# Designing a minibinder against uridine kinase

The target is uridine kinase from Eubacteriales, possibly a single domain of it. The binding site is a mostly helical surface in the N-terminal part of the chain, bordered by loop residues.

Target sequence: MDYCGAITNYREVFHAVEKLRKRESPCIVAIDGMCGSGKSFLADLLAKTFDSNVFHMDDYFLPPEMKTEERLAKPGENVHYERFKKEILEAVVRKETVVCRPYLCGLQKYGGERRAEPKKLTIIEGVYCLHPELRDYYTLKVFLSVDDKVQRERILCRNGEEKLEQFINQWIPLENLYFEQLGIKDLCDIVVDTTHFG

Starting binder, 75 residues: MDLEEKLRSMSKEEAKEEMKKIVKELIKEIDNKRRKKELENFYEYLDYADNKDTIIEIFIHKLKKVLKELKKQKQ

Predicted starting complex, target first:
């Protein structure tokens, strides 16, 4: 795979990260956006380019006992932002080793301990990462969008038909509520439409 | 010492400059437009890239492809 060619699609992001990582310490870049928009790919591309730690919101979804009707009714409350803040963001801003335990949503259990030494650049990737309790930690906020048709095609290719139906009926509506009610796209410094990316 | 060993023994900045010089010369020699574009993209990547081991790994992989192409060109 030619990662180097992909940089041309994200030049604004790369330019911003290059400048900020030299000026800010720590530099924390958040990548929010629609599922199927390529958030994980951009995070990986940045991590291969810049020496960085990467943390994923997918490791911080709620365990079943926290998925109450009250909690899930609030936009962006499907993530354990309290734990993400305490385990990840507080350590990053203090320039301390991050010690954290991913929640393995598919297995409904916590994984083993992960340790990450401080680095100049930290990348936070995942929908909901711009939750009100998290967003003020970030140096740069990036939103990735994709047209609905292309989104569905990408999810189908990645996850299969059964999962696509779950995304359409459950996850995408929750994400859209979050984006709309909290004005997530408007909060971001850079918006990238990935619809026509290969 | 082969090229990969030489690059790994250099500082990151020295290795980047050496790779830039090599890539710039290869761009002049390669006729294949796809391979030329890939080299140009790698040249730009070197301006951003911060992980020496990753940069060298990518460079060596690309170099092998380009050298095969140049051999075909000169037949």
């Amino acid at each position: 795979m030619d990662y180097c060619g992909a940089i041309t699609n994200y030049r604004e992001v790369f330019h911003a990260v290059e400048k900020l990582r030299k000026r800010e310490s720590p530099c924390i870049v958040a990548i929010d956006g629609m599922c199927g928009s390529g958030k994980s790919f951009l995070a990986d591309l940045l991590a291969k380019t810049f020496d960085s730690n990467v943390f994923h919101m997918d490791d911080y979804f709620l365990p079943p006992e926290m998925k109450t009707e009250e909690r899930l009714a609030k936009p962006g409350e499907n993530v354990h932002y309290e734990r993400f803040k305490k385990e990840i963001l507080e350590a990053v801003v203090r320039k301390e080793t991050v010690v954290c335990r991913p929640y393995l949503c598919g297995l409904q259990k916590y994984g083993g301990e992960r340790r990450a030494e401080p680095k100049k650049l930290t990348i936070i990737e995942g929908v909901y990462c711009l939750h009100p309790e998290l967003r003020d930690y970030y140096t740069l906020k990036v939103f990735l969008s994709v047209d609905d048709k292309v989104q569905r095609e990408r999810i189908l290719c990645r996850n299969g038909e059964e999962k696509l139906e779950q995304f359409i009926n459950q996850w995408i509506p929750l994400e859209n509520l979050y984006f709309e009610q909290l004005g997530i796209k408007d909060l971001c410094d850079i918006v990238v439409d990935t619809t026509h990316f290969g | 010492m082969d090229l990969e060993e030489k690059l790994r023994s250099m500082s990151k900045e020295e290795a980047k400059e050496e790779m830039k010089k090599i890539v710039k010369e290869l761009i002049k020699e390669i006729d294949n437009k796809r391979r030329k574009k890939e080299l140009e993209n790698f040249y730009e990547y070197l301006d951003y890239a911060d992980n020496k081991d990753t940069i060298i790994e990518i460079f060596i992989h690309k170099l092998k492809k380009v050298l095969k192409e140049l051999k075909k060109q000169k037949q």

All structures and binding outcomes here come from computer prediction, not from measurement. Each round mutates the binder and compares the result with the running best, at first the starting design. Mutations carry forward only when the variant ranks higher.

## Helix 3 and the adjoining loop

Round 1. What do E38->P and F42->W, both in helix 3, do to the design?

Prediction: It ranks lower, with no reliable binding pose. Before mutation, E38 only grazes target D2, and F42 target C4. Proline may disrupt the helix or tryptophan may crowd the interface; the pair cannot separate these explanations.

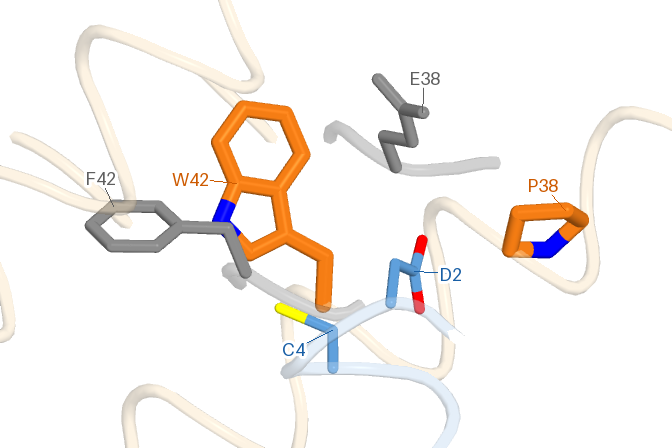
E38->P and F42->W near target D2 and C4, with old side chains gray, new ones orange and target residues blue. Each close-up shows one of several predicted models, with close polar atoms joined by dashes; the text goes by what most predictions agree on, which may be fewer bonds.

Round 2. How does N41->D in helix 3 fare with D50->E in the loop?

Prediction: The modelled interaction is about as strong as before, so neither mutation is kept. D41 still rests against target C4 and G5, but brings a like charge near target D2. Binder E50 preserves the salt bridge to target R21, the backbone hydrogen bond to T49 and the packing on F50. It also packs against R21 and hydrogen-bonds to the backbone of target D51. Gains and costs may cancel, or both may be small.

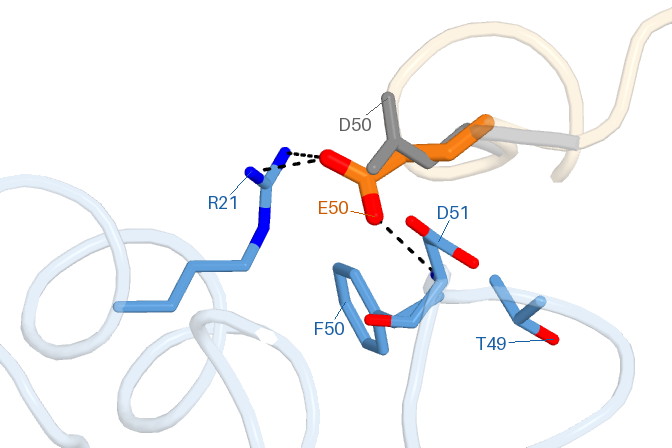
D50->E beside target R21, T49, F50 and D51.

Round 3. What follows from Y45->F alone, in helix 3?

Prediction: The rank is essentially unchanged, and Y45 stays. Phenylalanine gives up the hydrogen bond to the backbone of target K48, but still packs against target C4, I7 and T49 and also reaches Y3. The hydroxyl appears dispensable in this pose.

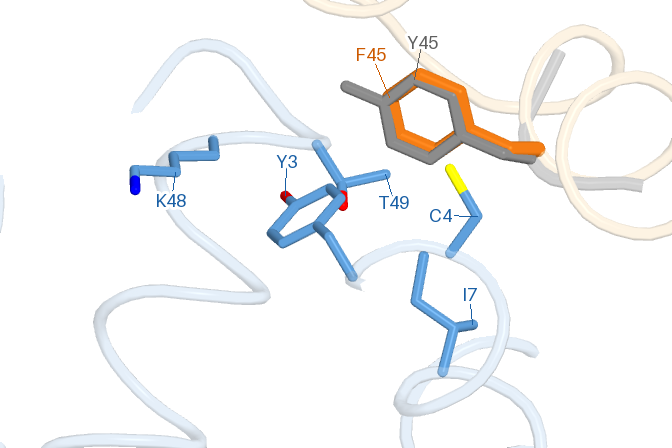
Y45->F among target Y3, C4, I7, K48 and T49.

Round 4. What happens with F42->L and E44->P in helix 3?

Prediction: The variant ranks lower, and its placement is uncertain. Proline cannot form the salt bridge that E44 makes with target R11, and it may bend the helix. That is a plausible cause, although replacing F42, lightly touching target C4, could contribute.

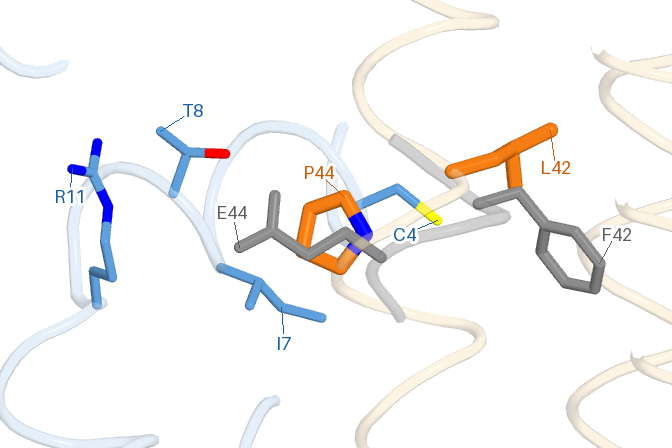
F42->L and E44->P near target C4, I7, T8 and R11.

## The aromatic positions and their neighbours

Round 5. How does helix 3 take Y45->N together with Y48->R?

Prediction: The modelled interaction gets weaker, leaving no dependable pose. In the running best, Y45 covers target C4, I7 and T49, while Y48 lies against target F14, E18 and F50. A small amide and a flexible charged chain probably replace these rings poorly on a largely nonpolar surface.

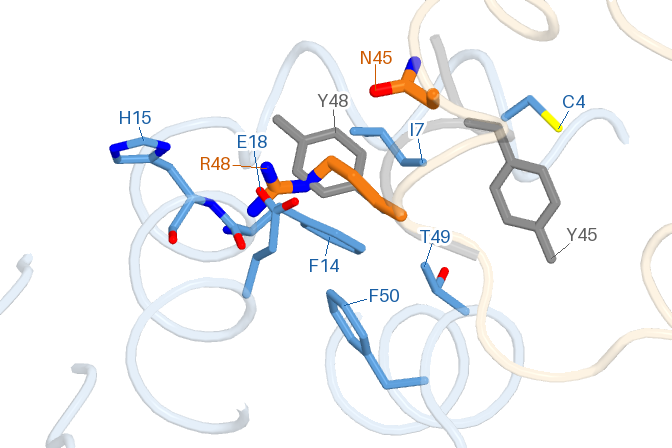
Y45->N and Y48->R laid onto the earlier pose, near target I7, F14, E18, T49 and F50.

Round 6. Where do Y48->H and D50->Q leave the design?

Prediction: It ranks below the running best and has no convincing pose. Histidine offers target F14 and F50 a smaller, more polar ring, and neutral glutamine cannot form a salt bridge with target R21. Either loss could matter.

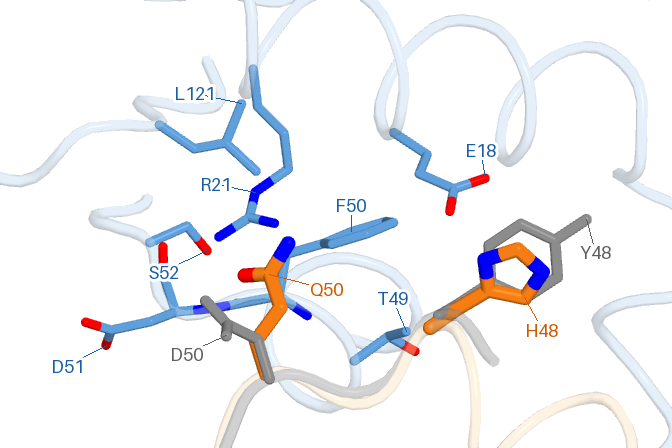
Y48->H and D50->Q laid onto the earlier pose, near target E18, R21, T49, F50 and D51.

Round 7. What is the effect of F42->L with E44->K?

Prediction: Predicted affinity is lower, and the pose is unresolved. Lysine puts a positive charge where E44 pairs with target R11, so repulsion is likely. Since F42->L also appears in round 4, its share of the loss remains unknown.

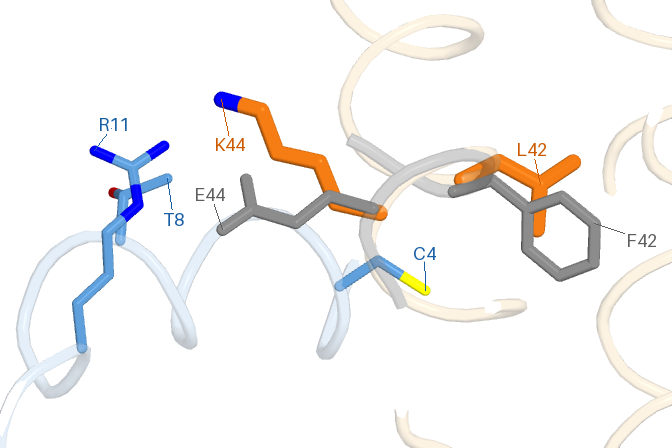
F42->L and E44->K laid onto the earlier pose, near target C4, T8 and R11.

Round 8. What comes of combining Y45->F with D50->W?

Prediction: The design ranks lower, without a trustworthy pose. Y45->F alone makes little difference, which points to D50->W. Tryptophan removes the charge facing target R21 and may be too bulky for a loop whose backbone hydrogen-bonds to target T49.

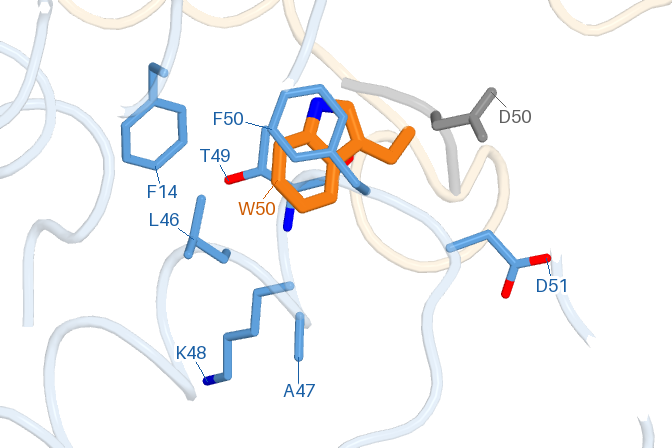
D50->W laid onto the earlier pose, near target K48, T49, F50 and D51.

Round 9. How does Y48->H perform with I58->T in helix 4?

Prediction: A weaker modelled interaction results, with no settled pose. I58 has only marginal contact with target C4, so losing the tyrosine against target F14 and F50 seems the likelier cause. Threonine could also destabilize helix 4, however.

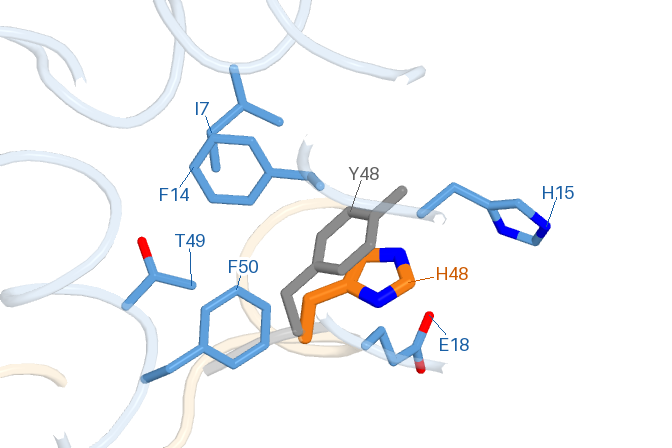
Y48->H laid onto the earlier pose, near target F14, E18 and F50.

Round 10. What about F42->W with N51->H in the loop?

Prediction: This pair ranks lower and cannot be placed reliably. F42 only brushes target C4, and N51 target T49, so the old contacts do not explain the loss. The larger side chains may fit poorly.

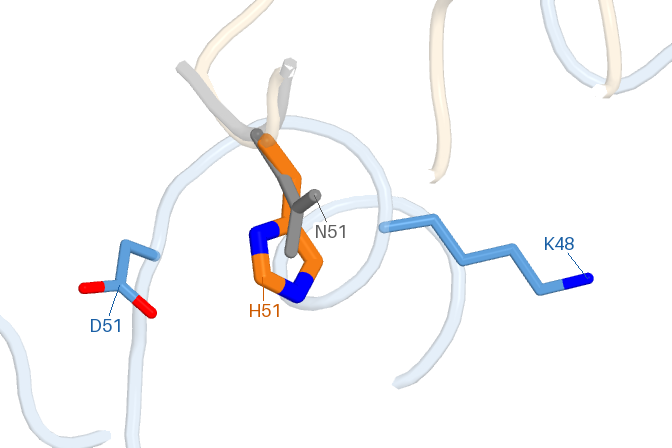
N51->H laid onto the earlier pose, near target K48 and D51.

## Polar positions around the interface

Round 11. How do N41->L and D50->K affect the design?

Prediction: The modelled interaction weakens and the pose becomes uncertain. Lysine presumably repels target R21, which the original aspartate attracts. Leucine also replaces a polar side chain lying on target C4 and G5, with unknown effect.

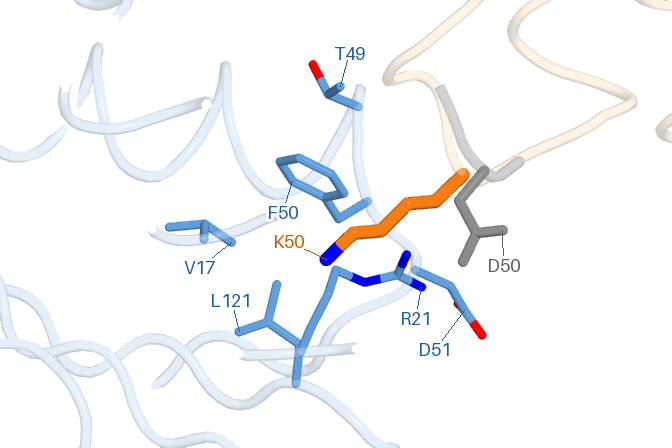
D50->K laid onto the earlier pose, near target R21, T49, F50 and D51.

Round 12. What results from F42->R and E44->K?

Prediction: Predicted affinity is lower, and no clear pose emerges. The salt bridge from E44 to target R11 is no longer possible, and the ring near target C4 becomes a charged chain. Added positive charge probably suits the surroundings of R11 poorly.

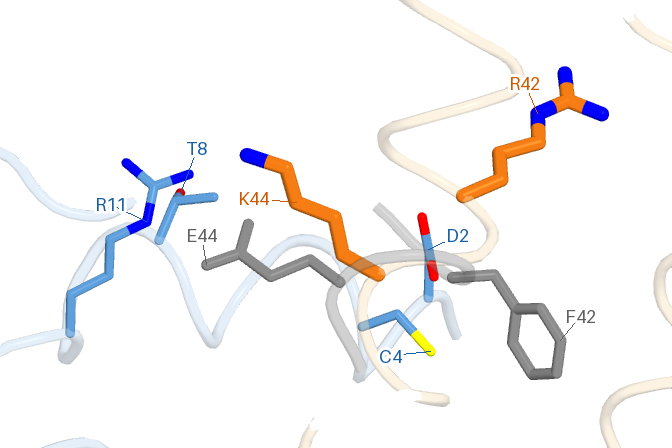
F42->R and E44->K laid onto the earlier pose, near target D2, C4, T8 and R11.

Round 13. How does E38->Q fare alongside Y48->N?

Prediction: The variant ranks lower and lacks a credible pose, so the starting design remains the running best. E38 hardly meets target D2, whereas Y48 packs against target F14, E18 and F50. Asparagine is probably too small and polar to fill that role.

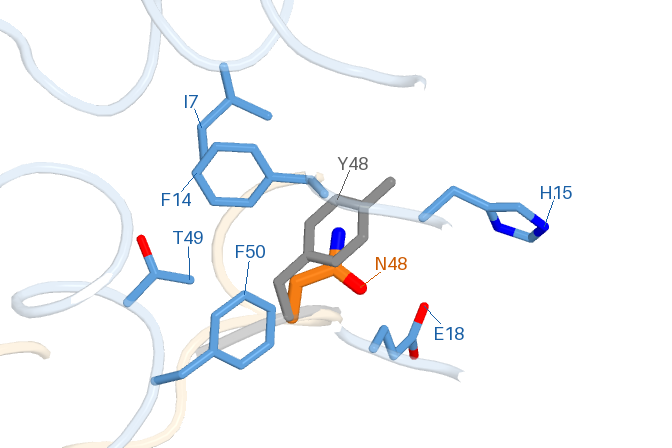
Y48->N laid onto the earlier pose, near target F14, E18 and F50.

## Helix 4 and helix 3

Round 14. What does K62->I do on its own, in helix 4?

Prediction: Predicted affinity is much higher, and this becomes the running best. K62 forms a salt bridge with target D2; I62 instead packs against target C4, and the pose shifts. Binder N41 leaves target C4 and G5 to pack against and hydrogen-bond with T8. Binder E44 gains a hydrogen bond to target H15, while Y45 loses contact with C4. Nonpolar packing and the new seating apparently outweigh a salt bridge that may be largely exposed to water.

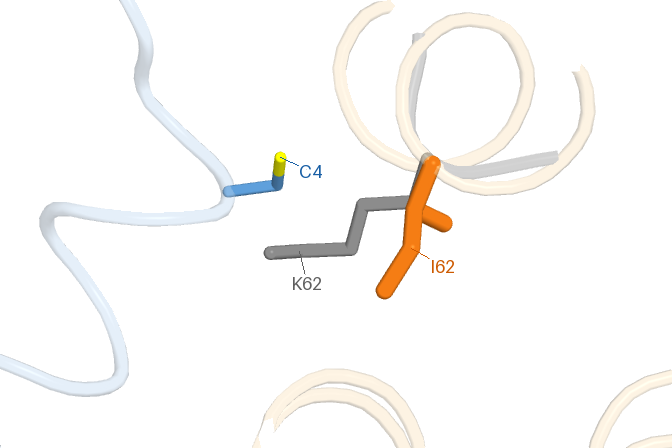
K62->I beside target C4, with the old binder laid onto the new pose.

Round 15. With I62 in place, what do Y45->W and D50->E bring?

Prediction: The modelled interaction gets stronger, and both mutations carry forward. W45 retains the tyrosine's packing on target I7 and T49 and its hydrogen bond to T49, and extends to target F14. E50 makes the same contacts as D50 in this pose. The larger ring is thus a plausible source of the gain, though it is not tested alone.

Elsewhere, binder R35 gains a salt bridge with target D2, and E38 packs on target C4 while approaching D2's like charge. Binder Y48 loses a backbone hydrogen bond to target R21, and binder I58 and K65 lose packing on target I7 and C4, respectively.

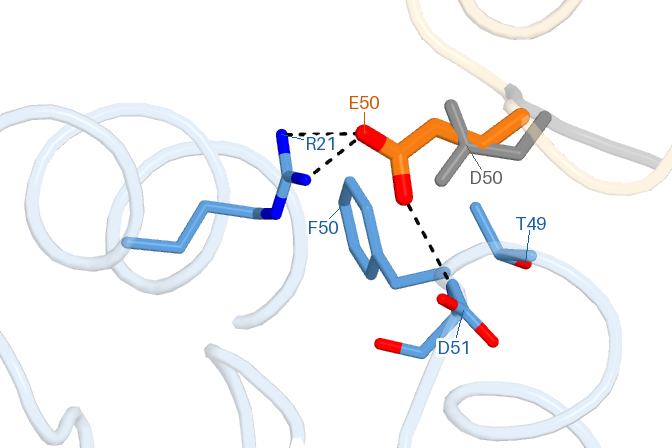
D50->E with target R21, T49, F50 and D51.

Round 16. What do R34->K and E38->Q in helix 3 do?

Prediction: The variant ranks higher, and both mutations are kept. Q38 packs against target C4, G5 and T8 as E38 does, but without a negative charge near target D2. Neither R34 nor K34 contacts the target consistently. Relief of repulsion is a reasonable inference, although R34->K may contribute. In round 13, E38->Q accompanies the loss of Y48 in a design without I62, which could mask any benefit.

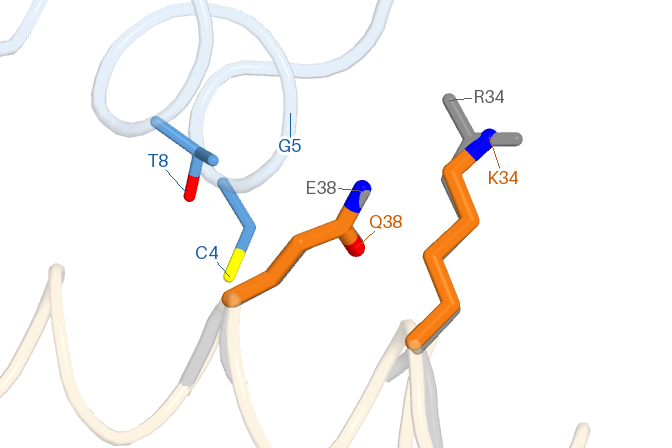
R34->K and E38->Q, shown with target C4, G5 and T8.

## What this target wants from a binder

The best design overall carries R34->K, E38->Q, Y45->W, D50->E and K62->I. It ranks far above the start, with a confidently predicted interface.

Final binder: MDLEEKLRSMSKEEAKEEMKKIVKELIKEIDNKKRKKQLENFYEWLDYAENKDTIIEIFIHILKKVLKELKKQKQ

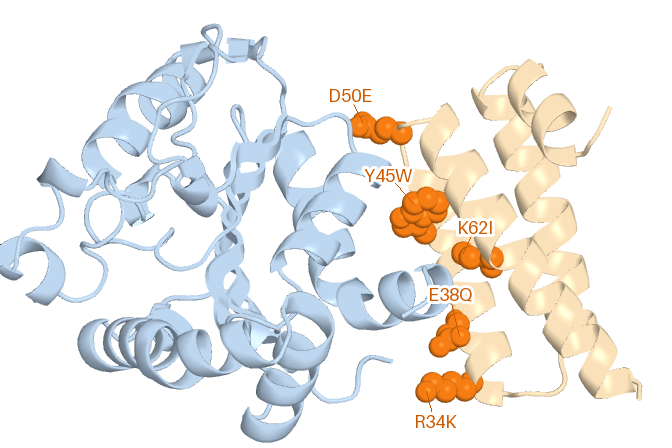
The final complex, with the target pale blue, the binder pale orange and side chains that differ from the start as orange spheres.

The predictions favor a nonpolar side chain at binder position 62, against target Y3 and C4; isoleucine there is the one improvement isolated by a single mutation. They also favor aromatic rings: tryptophan at 45 over target I7, F14 and T49, tyrosine at 48 against target F14 and F50, and phenylalanine at 42 against target C4 and I7.

Around this packing, the favored design has acids at binder positions 44 and 50, facing target R11 and R21, asparagine at 41 hydrogen-bonding to target T8 and R11, and neutral glutamine at 38 near target D2.

The predictions argue against proline in helix 3, positive charge at 44 or 50, tryptophan at 50, and replacing the rings at 42, 45 or 48 with polar side chains. These cautions rest on paired mutations, so each individual effect is less certain.